Mutating a minibinder against an ImmA/IrrE family metallo-endopeptidase

The target is an ImmA/IrrE family metallo-endopeptidase from Lactobacillaceae, or possibly one domain of it.

Target sequence: MNDILEELFKYIRSLGIEARLMQLSPFTPSACNPHTRRIAVNMNWYNKGELPFQVAHEIGHVLNEDDACILYYSTDVSKSKIEHAANSTALDLLIPIYFRDCDFENVNAANFMSKLAIPARMEEEVRNKLTVYFWGRQ

Starting binder sequence: MSELEKAIELAKKEALEWKEALGMDSEILRVIPEVSKDNYHIAVEMDDGAIFYFLFPKGTVDSLIN

Computed backbone of the complex, before any changes:
Amino acid sequence: MNDILEELFKYIRSLGIEARLMQLSPFTPSACNPHTRRIAVNMNWYNKGELPFQVAHEIGHVLNEDDACILYYSTDVSKSKIEHAANSTALDLLIPIYFRDCDFENVNAANFMSKLAIPARMEEEVRNKLTVYFWGRQ
Amino acid sequence: MSELEKAIELAKKEALEWKEALGMDSEILRVIPEVSKDNYHIAVEMDDGAIFYFLFPKGTVDSLIN
Repeated sequence: MNDILEELFKYIRSLGIEARLMQLSPFTPSACNPHTRRIAVNMNWYNKGELPFQVAHEIGHVLNEDDACILYYSTDVSKSKIEHAANSTALDLLIPIYFRDCDFENVNAANFMSKLAIPARMEEEVRNKLTVYFWGRQ
Repeated sequence: MSELEKAIELAKKEALEWKEALGMDSEILRVIPEVSKDNYHIAVEMDDGAIFYFLFPKGTVDSLIN
């Protein structure tokens, strides 16, 4: 899991996205500002298995160029499409990292989702993206 | 200080750390606590219109403060 996070940081550094590593309360999530192209990563998050997806989600907001004012309303239902798009981008980042040394016959989508605490409601999208990833790899 | 008052101060501290890390120049305009059964939910409204939301489980705040 730590190597996934390191790969994410290498990737965003190549894109001019700055990660600021912080030690906040264990219940304060990571955040981003797409205008400044910065992410604030709380390395003290209580569930370390969640960090790769949490960070990839914030990178997704930066890559999607989302409105910064909307991002600070974490419970705002009007943001549902923007949040889904950030989760979708997060999967696009994580799948090549997680599965780079995995053959298609060994793919276990449920295990991938469990290890990274990816929301169960995203299972269909995960499976579709895995199909596309492995098909495009060949 | 009550645990709620400590949670409010922690949320204000973390909002300022977030804004600096994210390259924002805003300042705290107001703090809006909403206490549920198990948690303190603290909204920190910034003077640029952003609102930061924090959650701290009840009974944990003293251990979260250095």

All structures here are predicted, and each mutation's effect comes from comparing modelled interfaces, not from measurement.

The first variant carries A50R, in the binder's third strand, where the alanine rests against target Y72. Computed binding goes up, and this becomes the working design. The arginine keeps the contact with Y72 and adds hydrogen bonds to that residue and to the backbone of target C32. Its length and charged tip probably let it reach polar partners that a methyl group cannot. Elsewhere, binder E14 gains a hydrogen bond to target S25 and binder W18 picks up target M22 and A40, while binder F52 and L64 lose touch with target Y72 and F27, respectively.

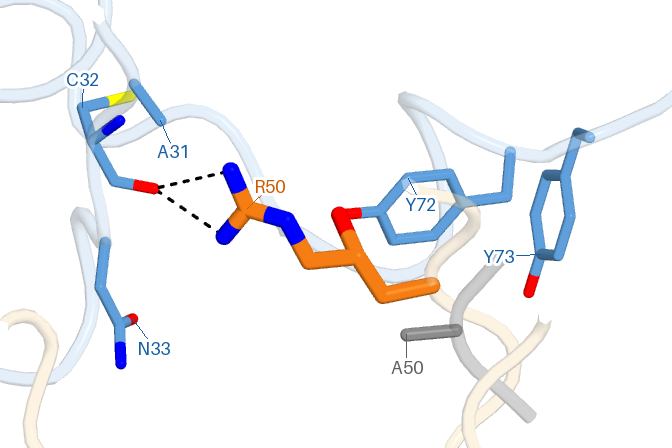
A50R near target A31, C32, N33, Y72 and Y73, with the old side chain in gray, the new one in orange and target residues in blue. The close-ups each come from a single predicted structure, whose polar contacts are dashed; the discussion ignores those that don't recur across predictions.

H41D changes a residue in the binder's second strand that has no lasting contact with the target. Computed binding holds steady, and the working design keeps its histidine. The aspartate finds no partner either, which likely explains why the added negative charge matters so little.

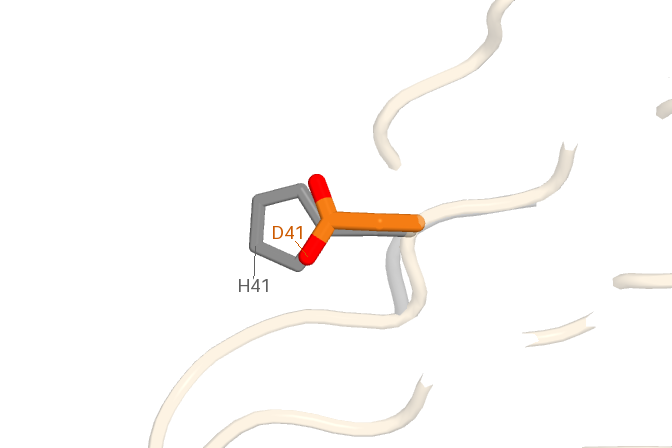
H41D, with no target residue near enough to be shown.

E14D shortens a side chain in the binder's first helix. The glutamate lies against target L24 and S25, and hydrogen-bonds to T28 and to both the side chain and backbone of S25. Computed binding falls sharply, so E14 stays. The aspartate still bonds to S25 and T28, but it loses the backbone bond and the packing against S25, and binder L64 also parts from that serine. With the charge unchanged, the result suggests that reach matters in this target loop.

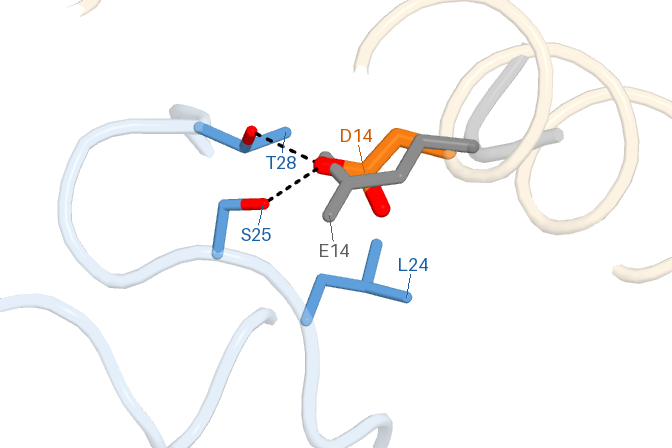
E14D beside target L24, S25 and T28.

L22H alters a leucine in the first helix that nestles among target A31, C32, N33, R38, I39 and A40, while its backbone hydrogen-bonds to target N33 and T36. The variant shows a large drop in computed binding and is set aside. It has no reliably predicted placement on the target, so its contacts cannot be read. A flat, polar ring may be a poor substitute for a branched hydrocarbon in this enclosed spot.

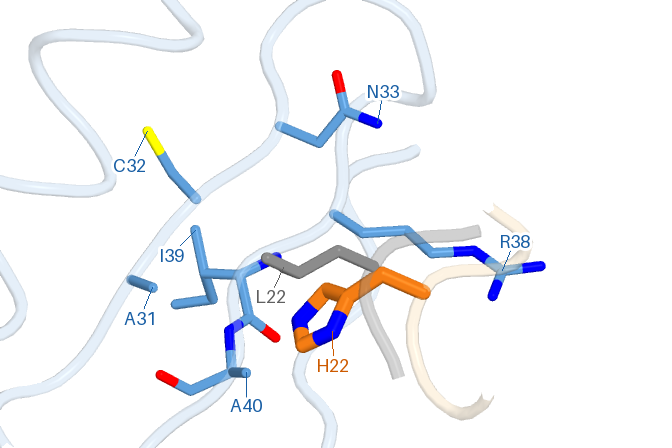
L22H overlaid on the earlier design's pose, among target A31, C32, N33, R38, I39 and A40.

E14Q puts a neutral amide in place of the carboxylate that bonds to target S25 and T28. Computed binding goes down steeply, and the glutamate is retained. Glutamine touches only target L24 and makes none of the hydrogen bonds, while binder E17 and W18 also shed contacts. Since its length matches glutamate's, reach alone seems insufficient. The loop's hydroxyl and backbone NH groups probably prefer a charged group in which both oxygens accept hydrogen bonds.

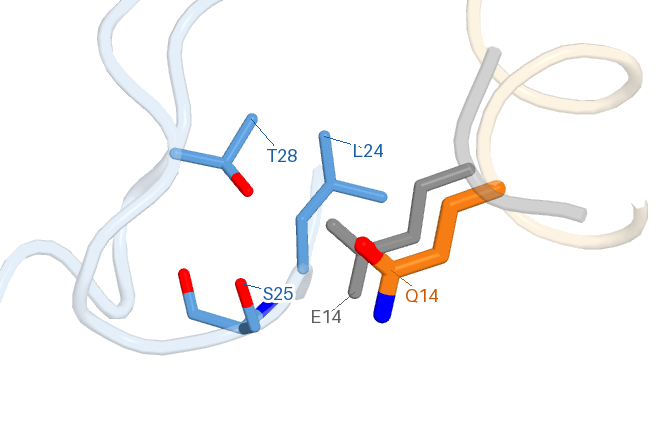
E14Q next to target L24, S25 and T28.

In the binder's third strand, F56M replaces a phenylalanine that leans on target S25. Computed binding goes down, so the working design is unchanged. The methionine makes no consistent contact with the target. It is hydrophobic too, but its flexible chain may not present the firm surface that the ring offers the loop.

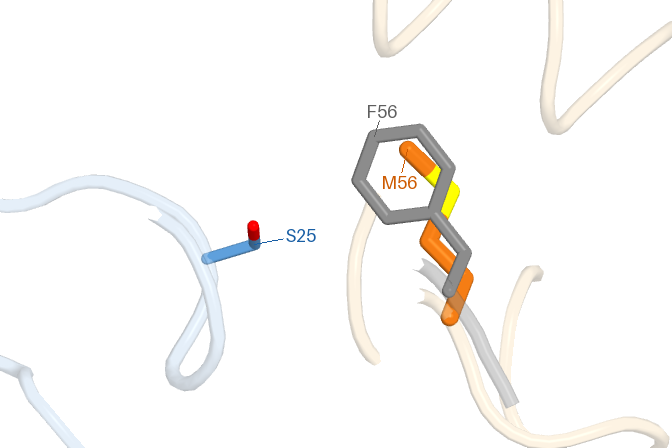
F56M alongside target S25.

E14F places an aromatic ring where the glutamate touches target L24 and bonds to S25 and T28. This sends computed binding far down, and the mutation is not kept. The prediction settles on no dependable arrangement of the two proteins. Phenylalanine cannot supply the glutamate's hydrogen bonds and may also crowd the loop, which fits the idea that this position needs both a carboxylate and the reach to place it.

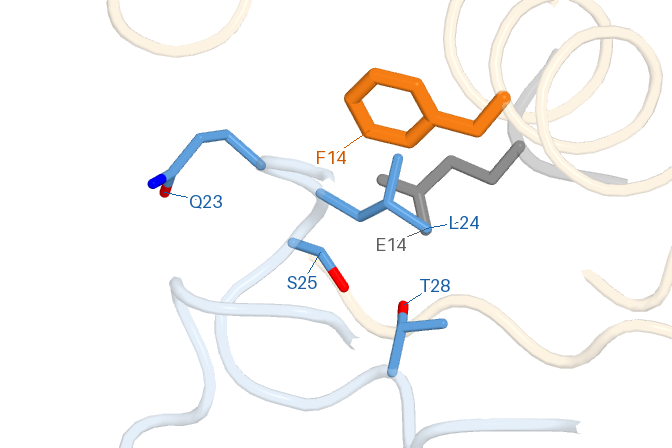
E14F with target Q23, L24, S25 and T28.

I51M changes a third-strand residue that follows binder R50 but has no persistent target contact of its own. There is no real change in computed binding, and I51 remains. Methionine does not engage the target either. Neighboring side chains in a strand usually point to opposite faces, so being next to an interface residue need not make a position useful.

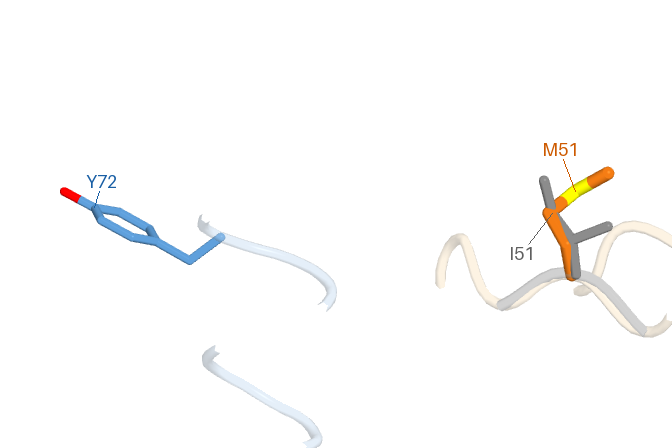
I51M in the vicinity of target Y72.

F56E exchanges the binder ring lying against target S25 for an acidic side chain. The result is a decline in computed binding, and the phenylalanine stays. The new glutamate does hydrogen-bond to S25, but the packing is gone, binder E14 loses one of its bonds to that serine, and binder W18 loses target A40 and N42. The two glutamates may compete for the same partner, so a new hydrogen bond is not necessarily a net gain.

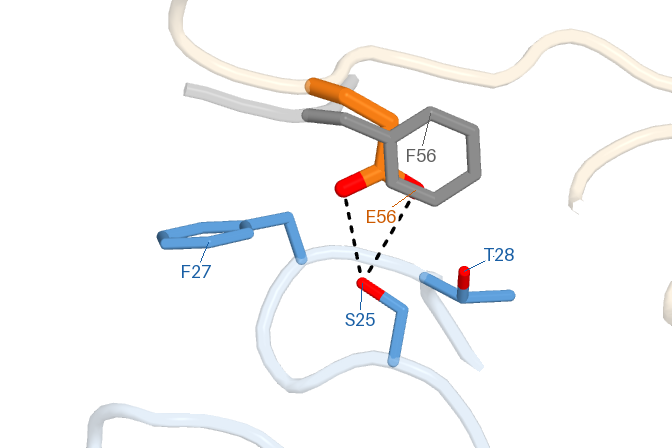
F56E near target S25, F27 and T28.

Back in the first helix, E17M replaces a glutamate that touches target L24 without forming a hydrogen bond. Computed binding rises, and the variant, now carrying A50R and E17M, takes over as the working design. The methionine contacts target M22 as well as L24, and binder W18 gains a hydrogen bond to the backbone of target P29. M22 and L24 form a nonpolar patch, which probably suits an oily side chain better than a charged one.

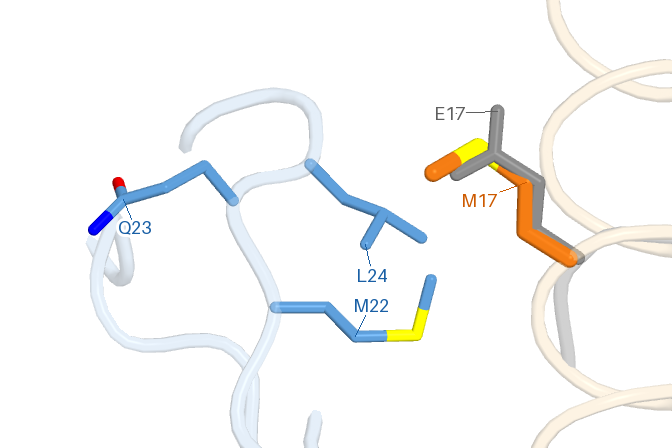
E17M beside target M22, Q23 and L24.

L22R introduces a long, positively charged side chain in place of the binder leucine seated between target residues A31 to N33 and R38 to A40. Computed binding plunges, and L22 is kept. As with histidine, no trustworthy bound structure emerges. Burying a charge is costly, especially near target R38, and the arginine may simply be too long for the space.

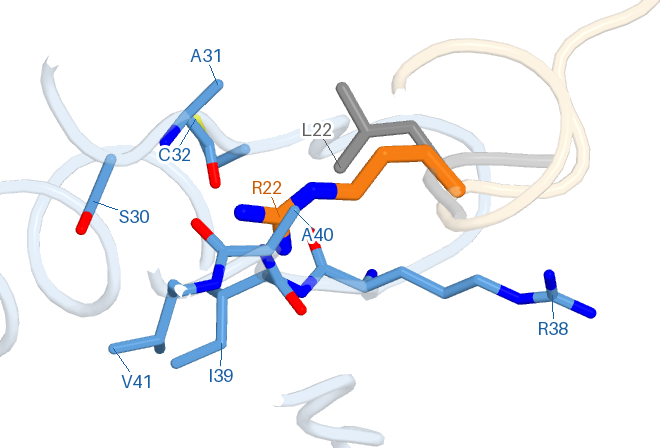
L22R superimposed on the earlier design's pose, with target S30, A31, C32, R38, I39, A40 and V41.

A21G removes the methyl group from a first-helix alanine that touches target R20 and bonds through its backbone to target R38. Computed binding goes down, leaving the working design as it is. Glycine preserves the backbone bond but loses the R20 contact, and the bond from binder W18 to target P29 disappears. The methyl group probably fills a useful gap, and glycine may also loosen the helix.

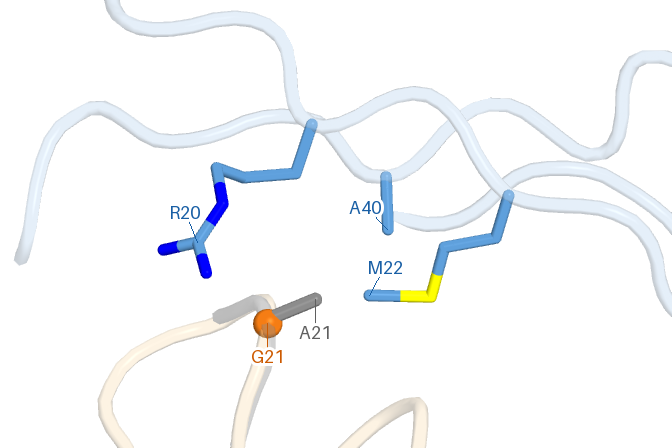
A21G close to target R20, M22 and A40.

F56Y adds a hydroxyl to the binder ring that rests on target S25. With it, computed binding drops, and the mutation is discarded. Tyrosine still lies against S25, so the contacts do not explain the loss. Taken with the methionine and glutamate variants, it suggests a preference for a wholly nonpolar ring.

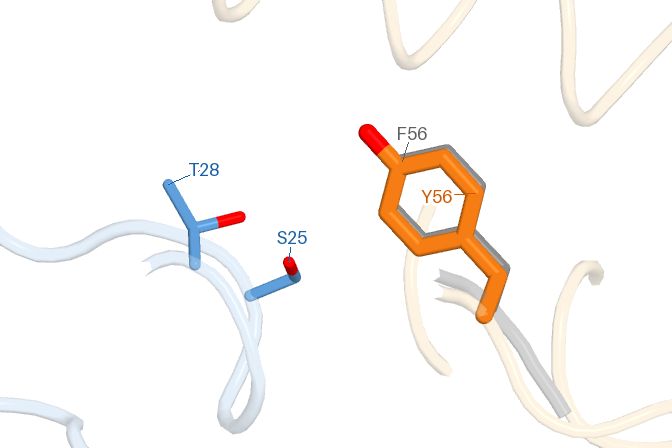
F56Y with target S25 and T28.

D48P alters a binder loop residue that only grazes target C69. Computed binding moves down, so D48 stays. The proline merely brushes target Y73, and such faint contacts say little about the cause. One possibility is that proline's restricted backbone disturbs the loop leading into the strand that carries binder R50.

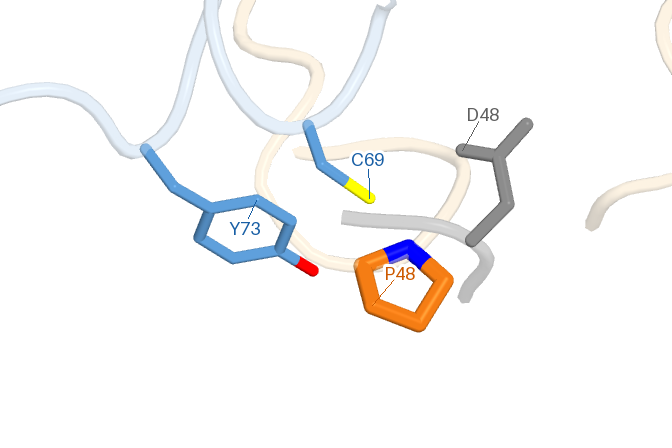
D48P near target C69 and Y73.

W18L puts a smaller hydrophobic residue into the first helix. The tryptophan spreads across target M22, L24, T28, A31, A40 and N42, and hydrogen-bonds to the backbone of target P29. Computed binding goes up, and W18L joins A50R and E17M in the working design. The leucine itself touches only target L24, but binder A21 now contacts target M22, and the backbone of binder D48 bonds to target Y73. Removing the bulky ring may let the rest of the binder settle more comfortably. A residue with broad contacts is not always the best fit.

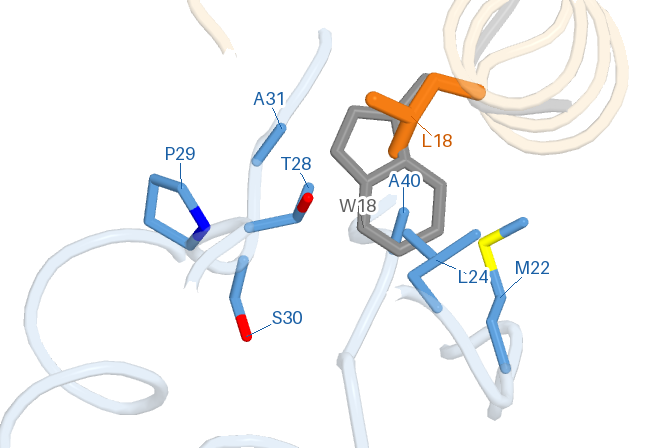
W18L among target M22, L24, T28, P29, S30, A31 and A40.

L22W enlarges the binder side chain that sits among target A31, C32, N33, R38, I39 and A40. Computed binding goes down heavily, and the leucine remains. Tryptophan keeps much of the packing but loses target I39 and the backbone bond to N33. Although binder L64 regains target F27, the backbones of binder E20 and A21 lose their bonds to target R38, and binder E14 loses a bond to target S25. The ring probably wedges the helix out of position. Together with histidine and arginine, it points to a site that needs a compact, nonpolar side chain.

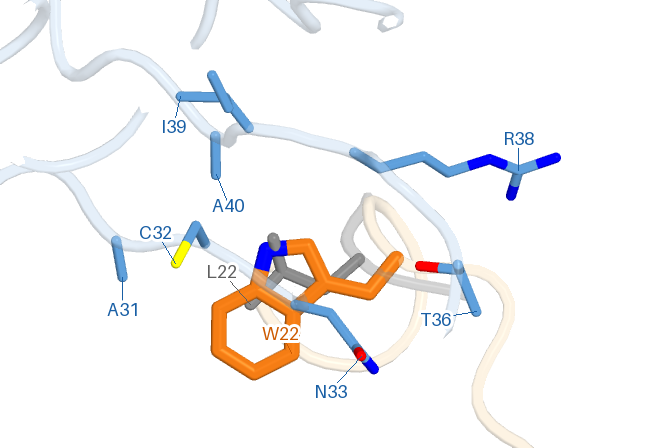
L22W amid target A31, C32, N33, T36, R38, I39 and A40.

The best design overall combines E17M, W18L and A50R. Its computed binding is far above that of the starting binder, and its interface is predicted with confidence.

Final binder sequence: MSELEKAIELAKKEALMLKEALGMDSEILRVIPEVSKDNYHIAVEMDDGRIFYFLFPKGTVDSLIN

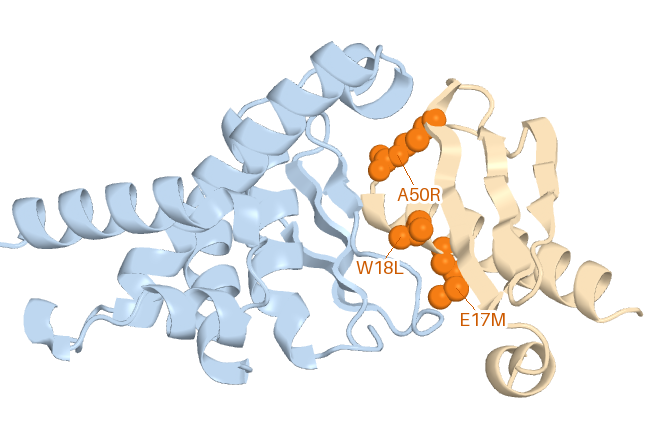
The whole final complex, with the target in pale blue, the binder in pale orange and the side chains that differ from the start as orange spheres.

The predictions favor a binder anchored at two positions in its first helix. Position 14 wants glutamate, whose length and carboxylate suit target S25 and T28. Position 22 wants leucine, fitted between the target strands carrying A31 and A40, with the nearby binder backbone bonding to target N33, T36 and R38. Between these anchors, the favored side chains are nonpolar and modest in bulk: methionine at 17, leucine at 18 and alanine at 21, which together cover target R20, M22 and L24.

On the binder's sheet, the predictions favor arginine at 50, reaching target C32, Y72 and Y73, and phenylalanine at 56, against target S25. Binder F54, L55, P57 and L64 also line the target loop from S25 to T28, though none was varied. The changes to avoid are a shorter or uncharged residue at 14, a polar or oversized one at 22, a flexible or polar replacement for the ring at 56, glycine at 21 and proline at 48. The substitutions tried at 41 and 51, which lack stable target contacts, make little difference to computed binding.